Engineer: The target is an acyl carrier protein from Cytophagales, possibly one domain of it: MKKQVIDILKEFGIPESAITDQTHFSRDLGMDSLDSVDLIMQLEREFGIRIPDEDYHKLTTVQDVLTYLEAEQAATA

The starting binder is an antibody Fv: VH: QVQLVQSGAEVKKPGSSVKVSCKASGGTFGDIAAHWVRQAPGQGLEWIGRIMLYNGRTNYNQKFKGRATITADKSTSTAYMELSSLRSEDTAVYYCARLYVGEGISVFYWGQGTLVTVSS VL: QIQLTQSPSSLSASVGDRVTITCSASSSVDFVYWYQQKPGKAPKAWIYYTDNLASGVPSRFSGSGSGTDYTLTISSLQPEDFATYYCQQGPGSDTTFGGGTKVEIK

Computed backbone of the complex, before any changes:
């Protein structure tokens, strides 16, 4: 799961060594709302899930994404 | 250590265009975005716009929309800013400022600046 | 678009003085960057994320603030601190700068 998230972020040009659990997409990476939608679409495709618009605000750091994906995986198991 | 080197000073006539380059070397690791900022003589910093390096998407200060064009070449780690329809008030030092992410933080590194003088 | 207003626009101070510079945003921001600029030189990263000193910045500098009000403080001014200081908000598509505060020798 974490490796798949890292691989997605590398497609944004972010080297693996610059990625920590505390990496903040807007603050650290300068991502705007369009970049965030792109990231969310790639997460949905990779993990076979749907992330509703009301949940976008929960996804501000790498750890937030991992926590969200773990909760989604548990709900579908 | 990252180093940003900009192209040399230019003297331009009103109505012409200028294109300034900004090449990153030595620790280009985590290079996310290139911003352009200018400073007229004796004045403060004015943001022109930026480019996201991964997809080339740009955003501009509305003051420069239609006159400024920001591009990048990832293979050479070089960003460019072109300003058209130059006027005397465009005389300024033009800086590139690159957003770098490393070890959980992001900071801007600045080039040395490029003096553009617009005079008849 | 968020406007940053720095105060004062300039000040004169003596070596050893405590100096405080303010940066006020027109609406709430999460943090600011601070830069030091000397004449004829590019700005240097000085403080990031409101209160973190950039590499090599002396501990006499500090930053604080939240919401709309941010400060840079020099606890005991040194000769090399005479410069112009700028605040910035936003690393993204809405980046803006304060007007600068020039710190001069008295």

Where does it sit?

Analyst: On helices and loops between target F12 and D38, where hydrophobic F12, L29 and M31 lie among acidic D28, D32, D35 and D38. Every structure and outcome here is predicted, with no measurements involved. Numbering is sequential along each chain; H: and L: mark the binder's heavy and light chains, and target residues have no prefix.

Engineer: What is your verdict on M to N at position H:52 with Y to F at position H:54?

Analyst: Unfavourable; predicted binding goes down. In CDR-H2, H:Y54 hydrogen-bonds to D35 and D38. Phenylalanine lies against F12, G13 and D35 but lacks the hydroxyl for those bonds. New bonds to D35 from H:N52 and H:N55 apparently fail to compensate, though either edit could be responsible.

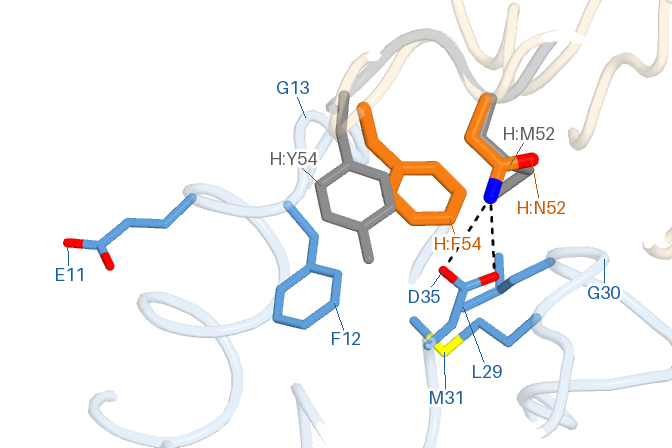
The edits to H:N52 and H:F54 near F12, G13 and D35, with old side chains gray, new ones orange and target residues blue. These views use one predicted model apiece and draw its polar contacts as dashes; some don't hold up in repeat predictions, and the text doesn't count them.

Engineer: Explain what M to E at position H:52 with G to L at position L:92 does.

Analyst: It impairs modelled binding. The CDR-L3 leucine reaches L29 and G30, but the pose shifts, and H:R50 loses its D32 salt bridge and its bond to the G30 backbone. Glutamate may also be unwelcome near so many aspartates.

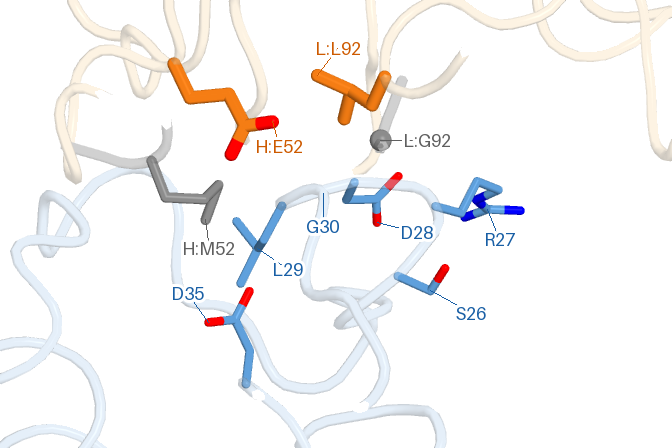
The edits to H:E52 and L:L92, with L29, G30 and D35.

Engineer: Does R to S at position H:57 make a poorer binder?

Analyst: Yes, a poorer one is predicted. The arginine pairs with D32 and D35 and leans on L34. Serine is short and neutral, so it probably forfeits those interactions, although this design cannot be placed reliably.

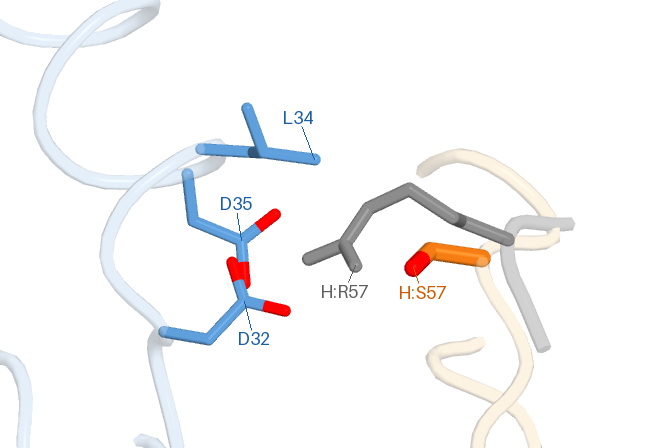
The edit to H:S57, with D32, L34 and D35.

Engineer: How do you judge E to Y at position H:103 with P to E at position L:91?

Analyst: Very unfavourable; computed binding falls sharply. Originally H:E103 only grazes S17 and A18, and L:P91 grazes S26, R27 and G30. The new pose is uncertain, so contacts cannot explain the drop.

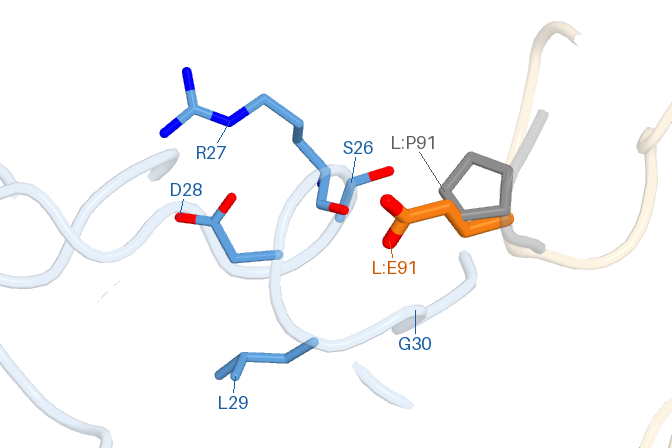
The edit to L:E91, with S26, R27 and G30.

Engineer: What does Y to H at position L:49 do?

Analyst: It enhances predicted binding, and this design becomes the current lead. The CDR-L2 histidine stays against R27 and gives up tyrosine's hydrogen bond to D28, while H:L99 gains contact with L29. The smaller ring may let CDR-H3 settle closer.

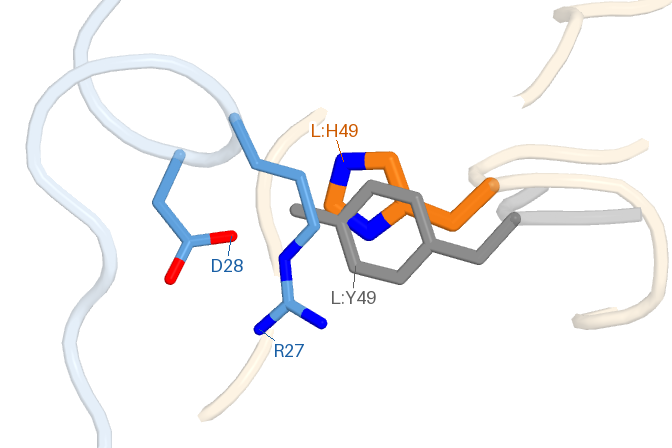
The edit to L:H49, with R27 and D28.

Engineer: Is G to E at position H:102 with P to A at position L:91 poorer than the current lead?

Analyst: Yes, it is expected to bind less well. Proline rests on R27 and G30, which alanine only brushes. The glutamate finds no stable partner, and H:S106 loses its bond to the D28 backbone.

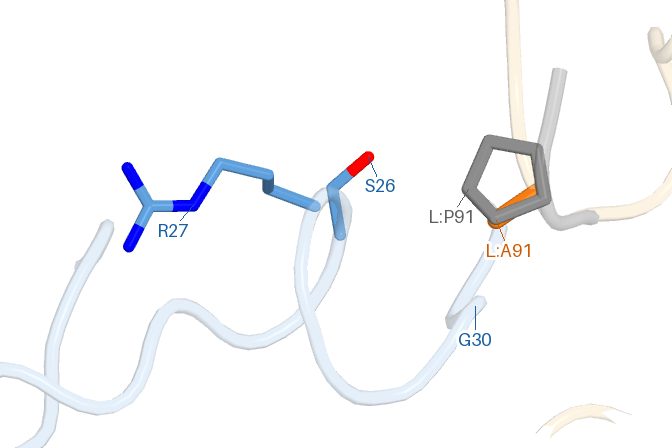
The edit to L:A91, with S26, R27 and G30.

Engineer: Your verdict on I to V at position H:32 with S to A at position H:106?

Analyst: Strongly unfavourable; predicted binding drops a long way. In the current lead, H:I32 contacts I14 and L29, and H:S106 bonds to the D28 backbone. No dependable pose emerges, but trimming a hydrophobic side chain and removing a hydroxyl could loosen both places.

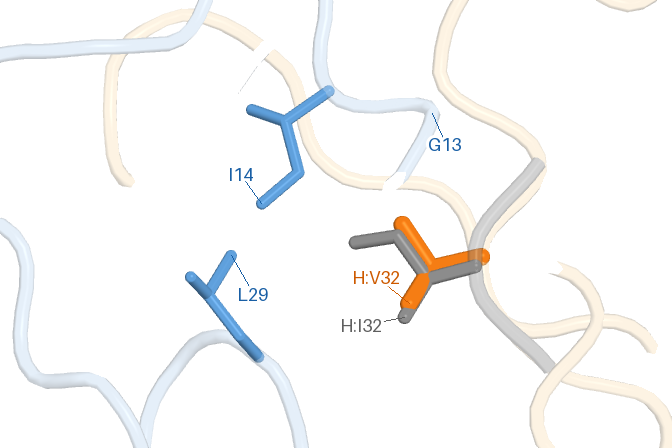
The edit to H:V32, with I14 and L29.

Engineer: Explain the effect of E to G at position H:103 with H to Y at position L:49.

Analyst: It impairs computed binding. Glycine only skims S17, A18 and T20. Tyrosine recovers its D28 bond, while H:L99 loses L29. That mirrors the earlier histidine design and suggests the hydrophobic contact is worth more than this bond.

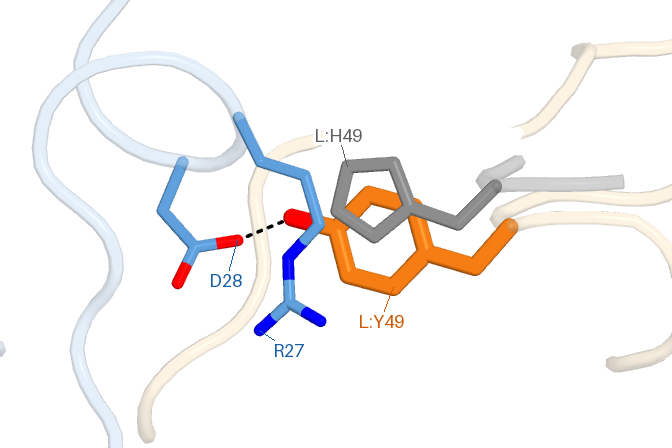
The edit to L:Y49, with R27 and D28.

Engineer: Does Y to M at position H:54 with E to T at position H:103 give a poorer binder?

Analyst: No, a better one is predicted, and both edits join the current lead. Methionine gives up the bonds to D35 and D38, keeps F12 and adds G13 and M31. H:I32 gains P15, H:M52 gains M31 and H:N55 bonds to D35, although H:R50 loses a D35 salt bridge and L:S93 leaves D32. A flexible nonpolar chain plausibly suits this patch. Threonine hardly reaches T20, but removing a negative charge may also help.

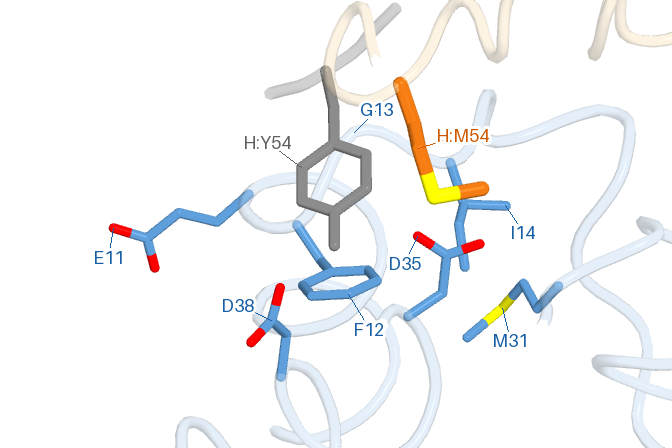
The edit to H:M54, with F12, G13, M31, D35 and D38.

Engineer: How do you rate F to Y at position H:29 with Y to M at position L:33?

Analyst: Very unfavourable; modelled binding falls steeply. Either ring at H:29 just brushes S17, and L:33 loses a faint contact with R27. Elsewhere H:L99 loses L29 and H:V101 loses D28, so the damage may come indirectly through CDR-H3.

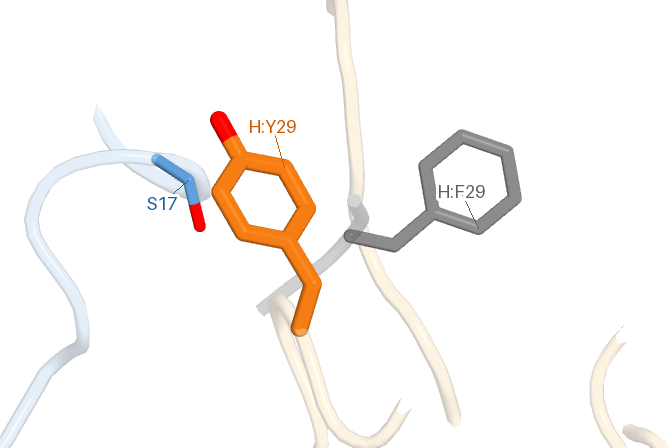
The edit to H:Y29, with S17.

Engineer: What do T to G at position H:103 and V to L at position H:107 do?

Analyst: They enhance predicted binding, and both enter the current lead. H:103 trades a glancing contact with T20 for one with S17, and neither residue at H:107 holds the target steadily. Contacts do not explain the gain; a change in CDR-H3's shape is one possibility.

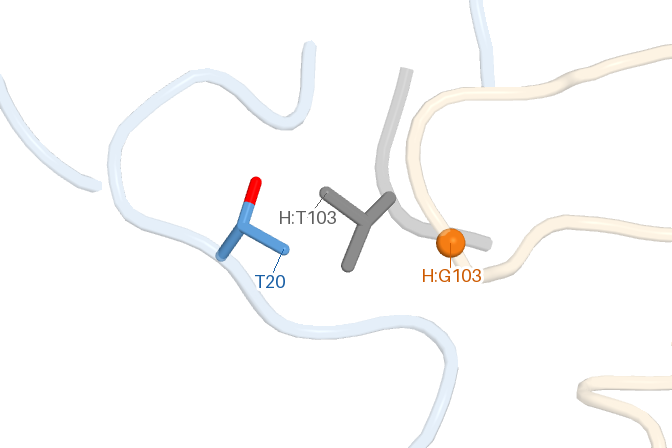
The edit to H:G103, with T20.

Engineer: Is M to F at position H:54 with S to A at position H:106 a poorer design?

Analyst: Yes, far poorer in predicted binding. Phenylalanine keeps F12 and M31 but loses G13. Alanine still touches D28 but no longer bonds to its backbone. A new contact between L:P91 and R27 does not appear to make up for this.

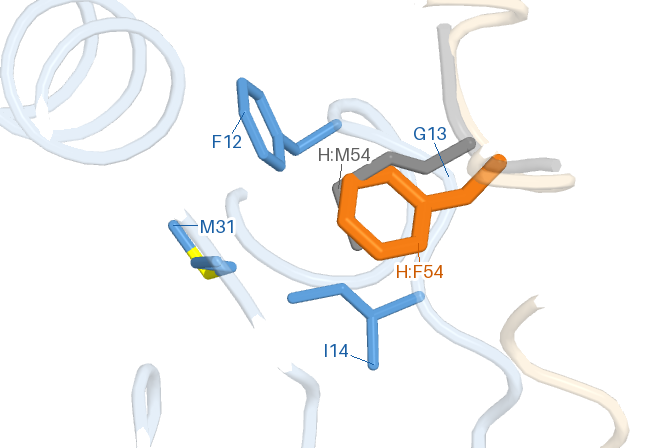
The edit to H:F54, with F12, G13 and M31.

Engineer: Your verdict on G to V at position H:30 with V to A at position H:101?

Analyst: Strongly unfavourable; computed binding is much lower. H:30 exchanges a backbone hydrogen bond to S17 for contact with P15 and A18. H:V101 spans A18, D28 and L29, whereas alanine scarcely reaches D28, probably leaving a gap. H:M52 also loses M31, H:L99 loses L29, and L:H49 loses a bond to the R27 backbone.

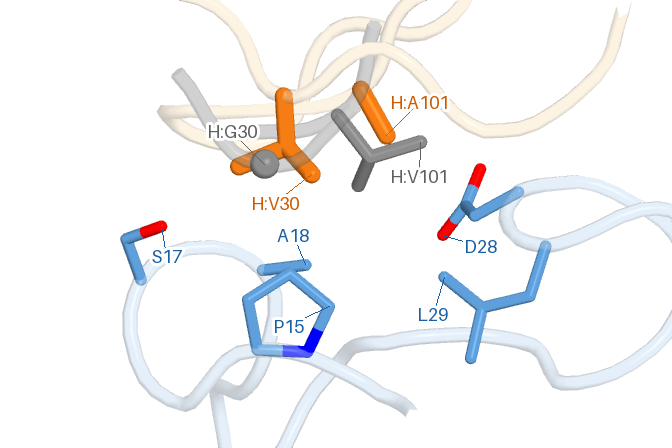
The edits to H:V30 and H:A101, with P15, S17, A18, D28 and L29.

Engineer: Explain what M to F at position H:54 does alone.

Analyst: It impairs predicted binding. The ring touches F12, M31 and D35 but misses G13, perhaps being too rigid to follow the surface. The loss is smaller than when H:A106 accompanies it, which suggests the serine's hydrogen bond matters.

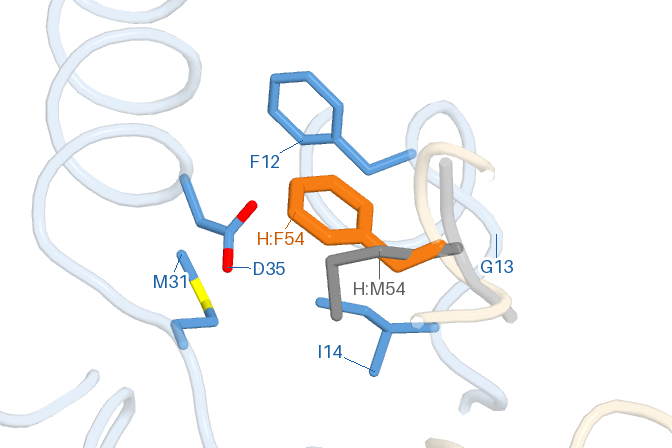
The edit to H:F54, with F12, G13, M31 and D35.

Engineer: Does V to P at position H:101 with H to Y at position L:49 make a poorer binder?

Analyst: Yes, a much poorer one is expected. Proline keeps A18 but loses D28 and L29. Tyrosine bonds to D28 in place of histidine's bond to the R27 backbone. L:P91 gains R27, but H:G30 loses S17 and H:L99 loses L29. Uncovering L29 again looks costly.

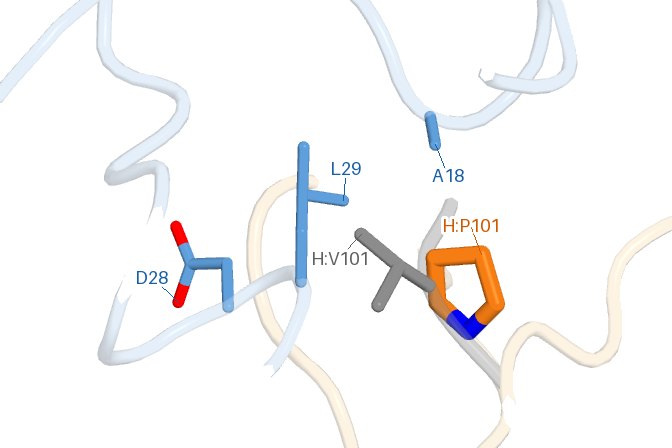
The edit to H:P101, with A18, D28 and L29.

Engineer: How do you judge F to P at position H:29 with M to L at position H:54?

Analyst: Neutral; predicted binding is about flat, and the current lead stays. Leucine keeps F12 and G13, though not M31, so another aliphatic chain seems acceptable. Proline, like phenylalanine, only skims S17.

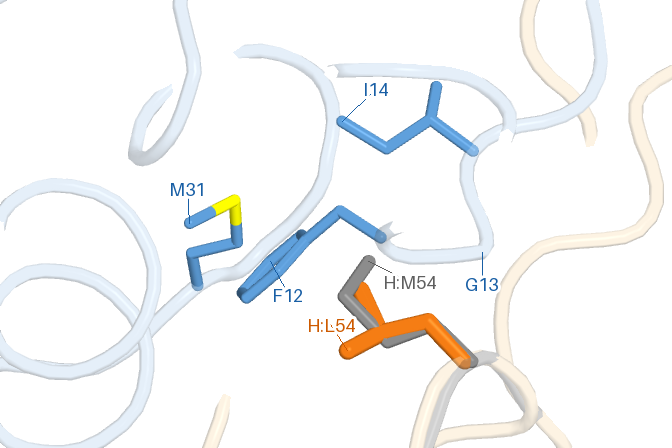
The edit to H:L54, with F12, G13 and M31.

Engineer: What do R to N at position H:57 and N to H at position H:59 do?

Analyst: They impair modelled binding. Asparagine keeps L34, but a neutral hydrogen bond to D35 replaces salt bridges with D35 and D38. H:59 loses its faint D32 contact, and H:R50 loses its G30 bond, while H:N55 gains one to D38. As with serine at H:57, the missing positive charge is a likely cause.

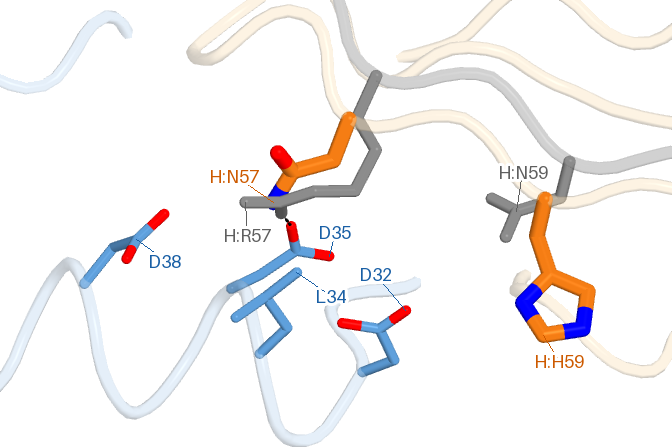
The edits to H:N57 and H:H59, with D32, L34, D35 and D38.

Engineer: Which design is best overall?

Analyst: The one carrying L:H49, H:M54, H:G103 and H:L107, predicted to bind far better than the start, with a confidently modelled interface: VH: QVQLVQSGAEVKKPGSSVKVSCKASGGTFGDIAAHWVRQAPGQGLEWIGRIMLMNGRTNYNQKFKGRATITADKSTSTAYMELSSLRSEDTAVYYCARLYVGGGISLFYWGQGTLVTVSS VL: QIQLTQSPSSLSASVGDRVTITCSASSSVDFVYWYQQKPGKAPKAWIYHTDNLASGVPSRFSGSGSGTDYTLTISSLQPEDFATYYCQQGPGSDTTFGGGTKVEIK

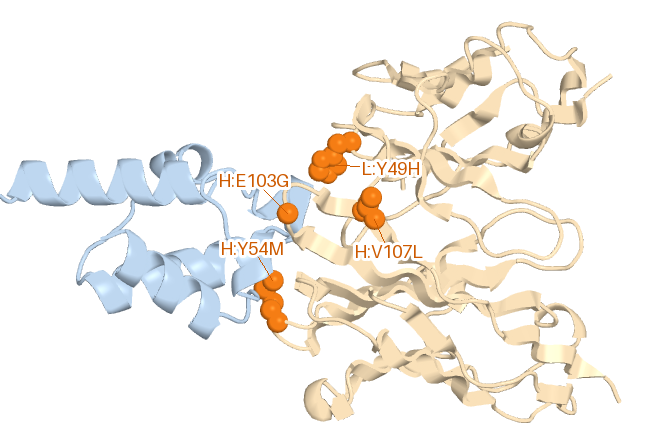
The whole final complex, with the target pale blue, the binder pale orange and side chains that differ from the start as orange spheres.

Engineer: What does this target want from a binder?

Analyst: The predictions favour positive and polar partners for its acidic patch: H:R50 for D32, H:R57 for D35 and D38, and H:N55 for D35. They favour aliphatic cover on L29 from H:I32, H:L99 and H:V101, and methionine, or perhaps leucine, at H:54 against F12 and G13, with H:M52 on M31. Compact hydrogen-bonding residues complete the site: H:S106 and L:H49 to the backbones of D28 and R27, and the H:G30 backbone to S17.

They argue against losing the charge at H:57, phenylalanine at H:54 and tyrosine at L:49. With less certainty, since those edits come in pairs, they also discourage adding glutamates, removing the H:106 hydroxyl and disturbing the residues that cover L29.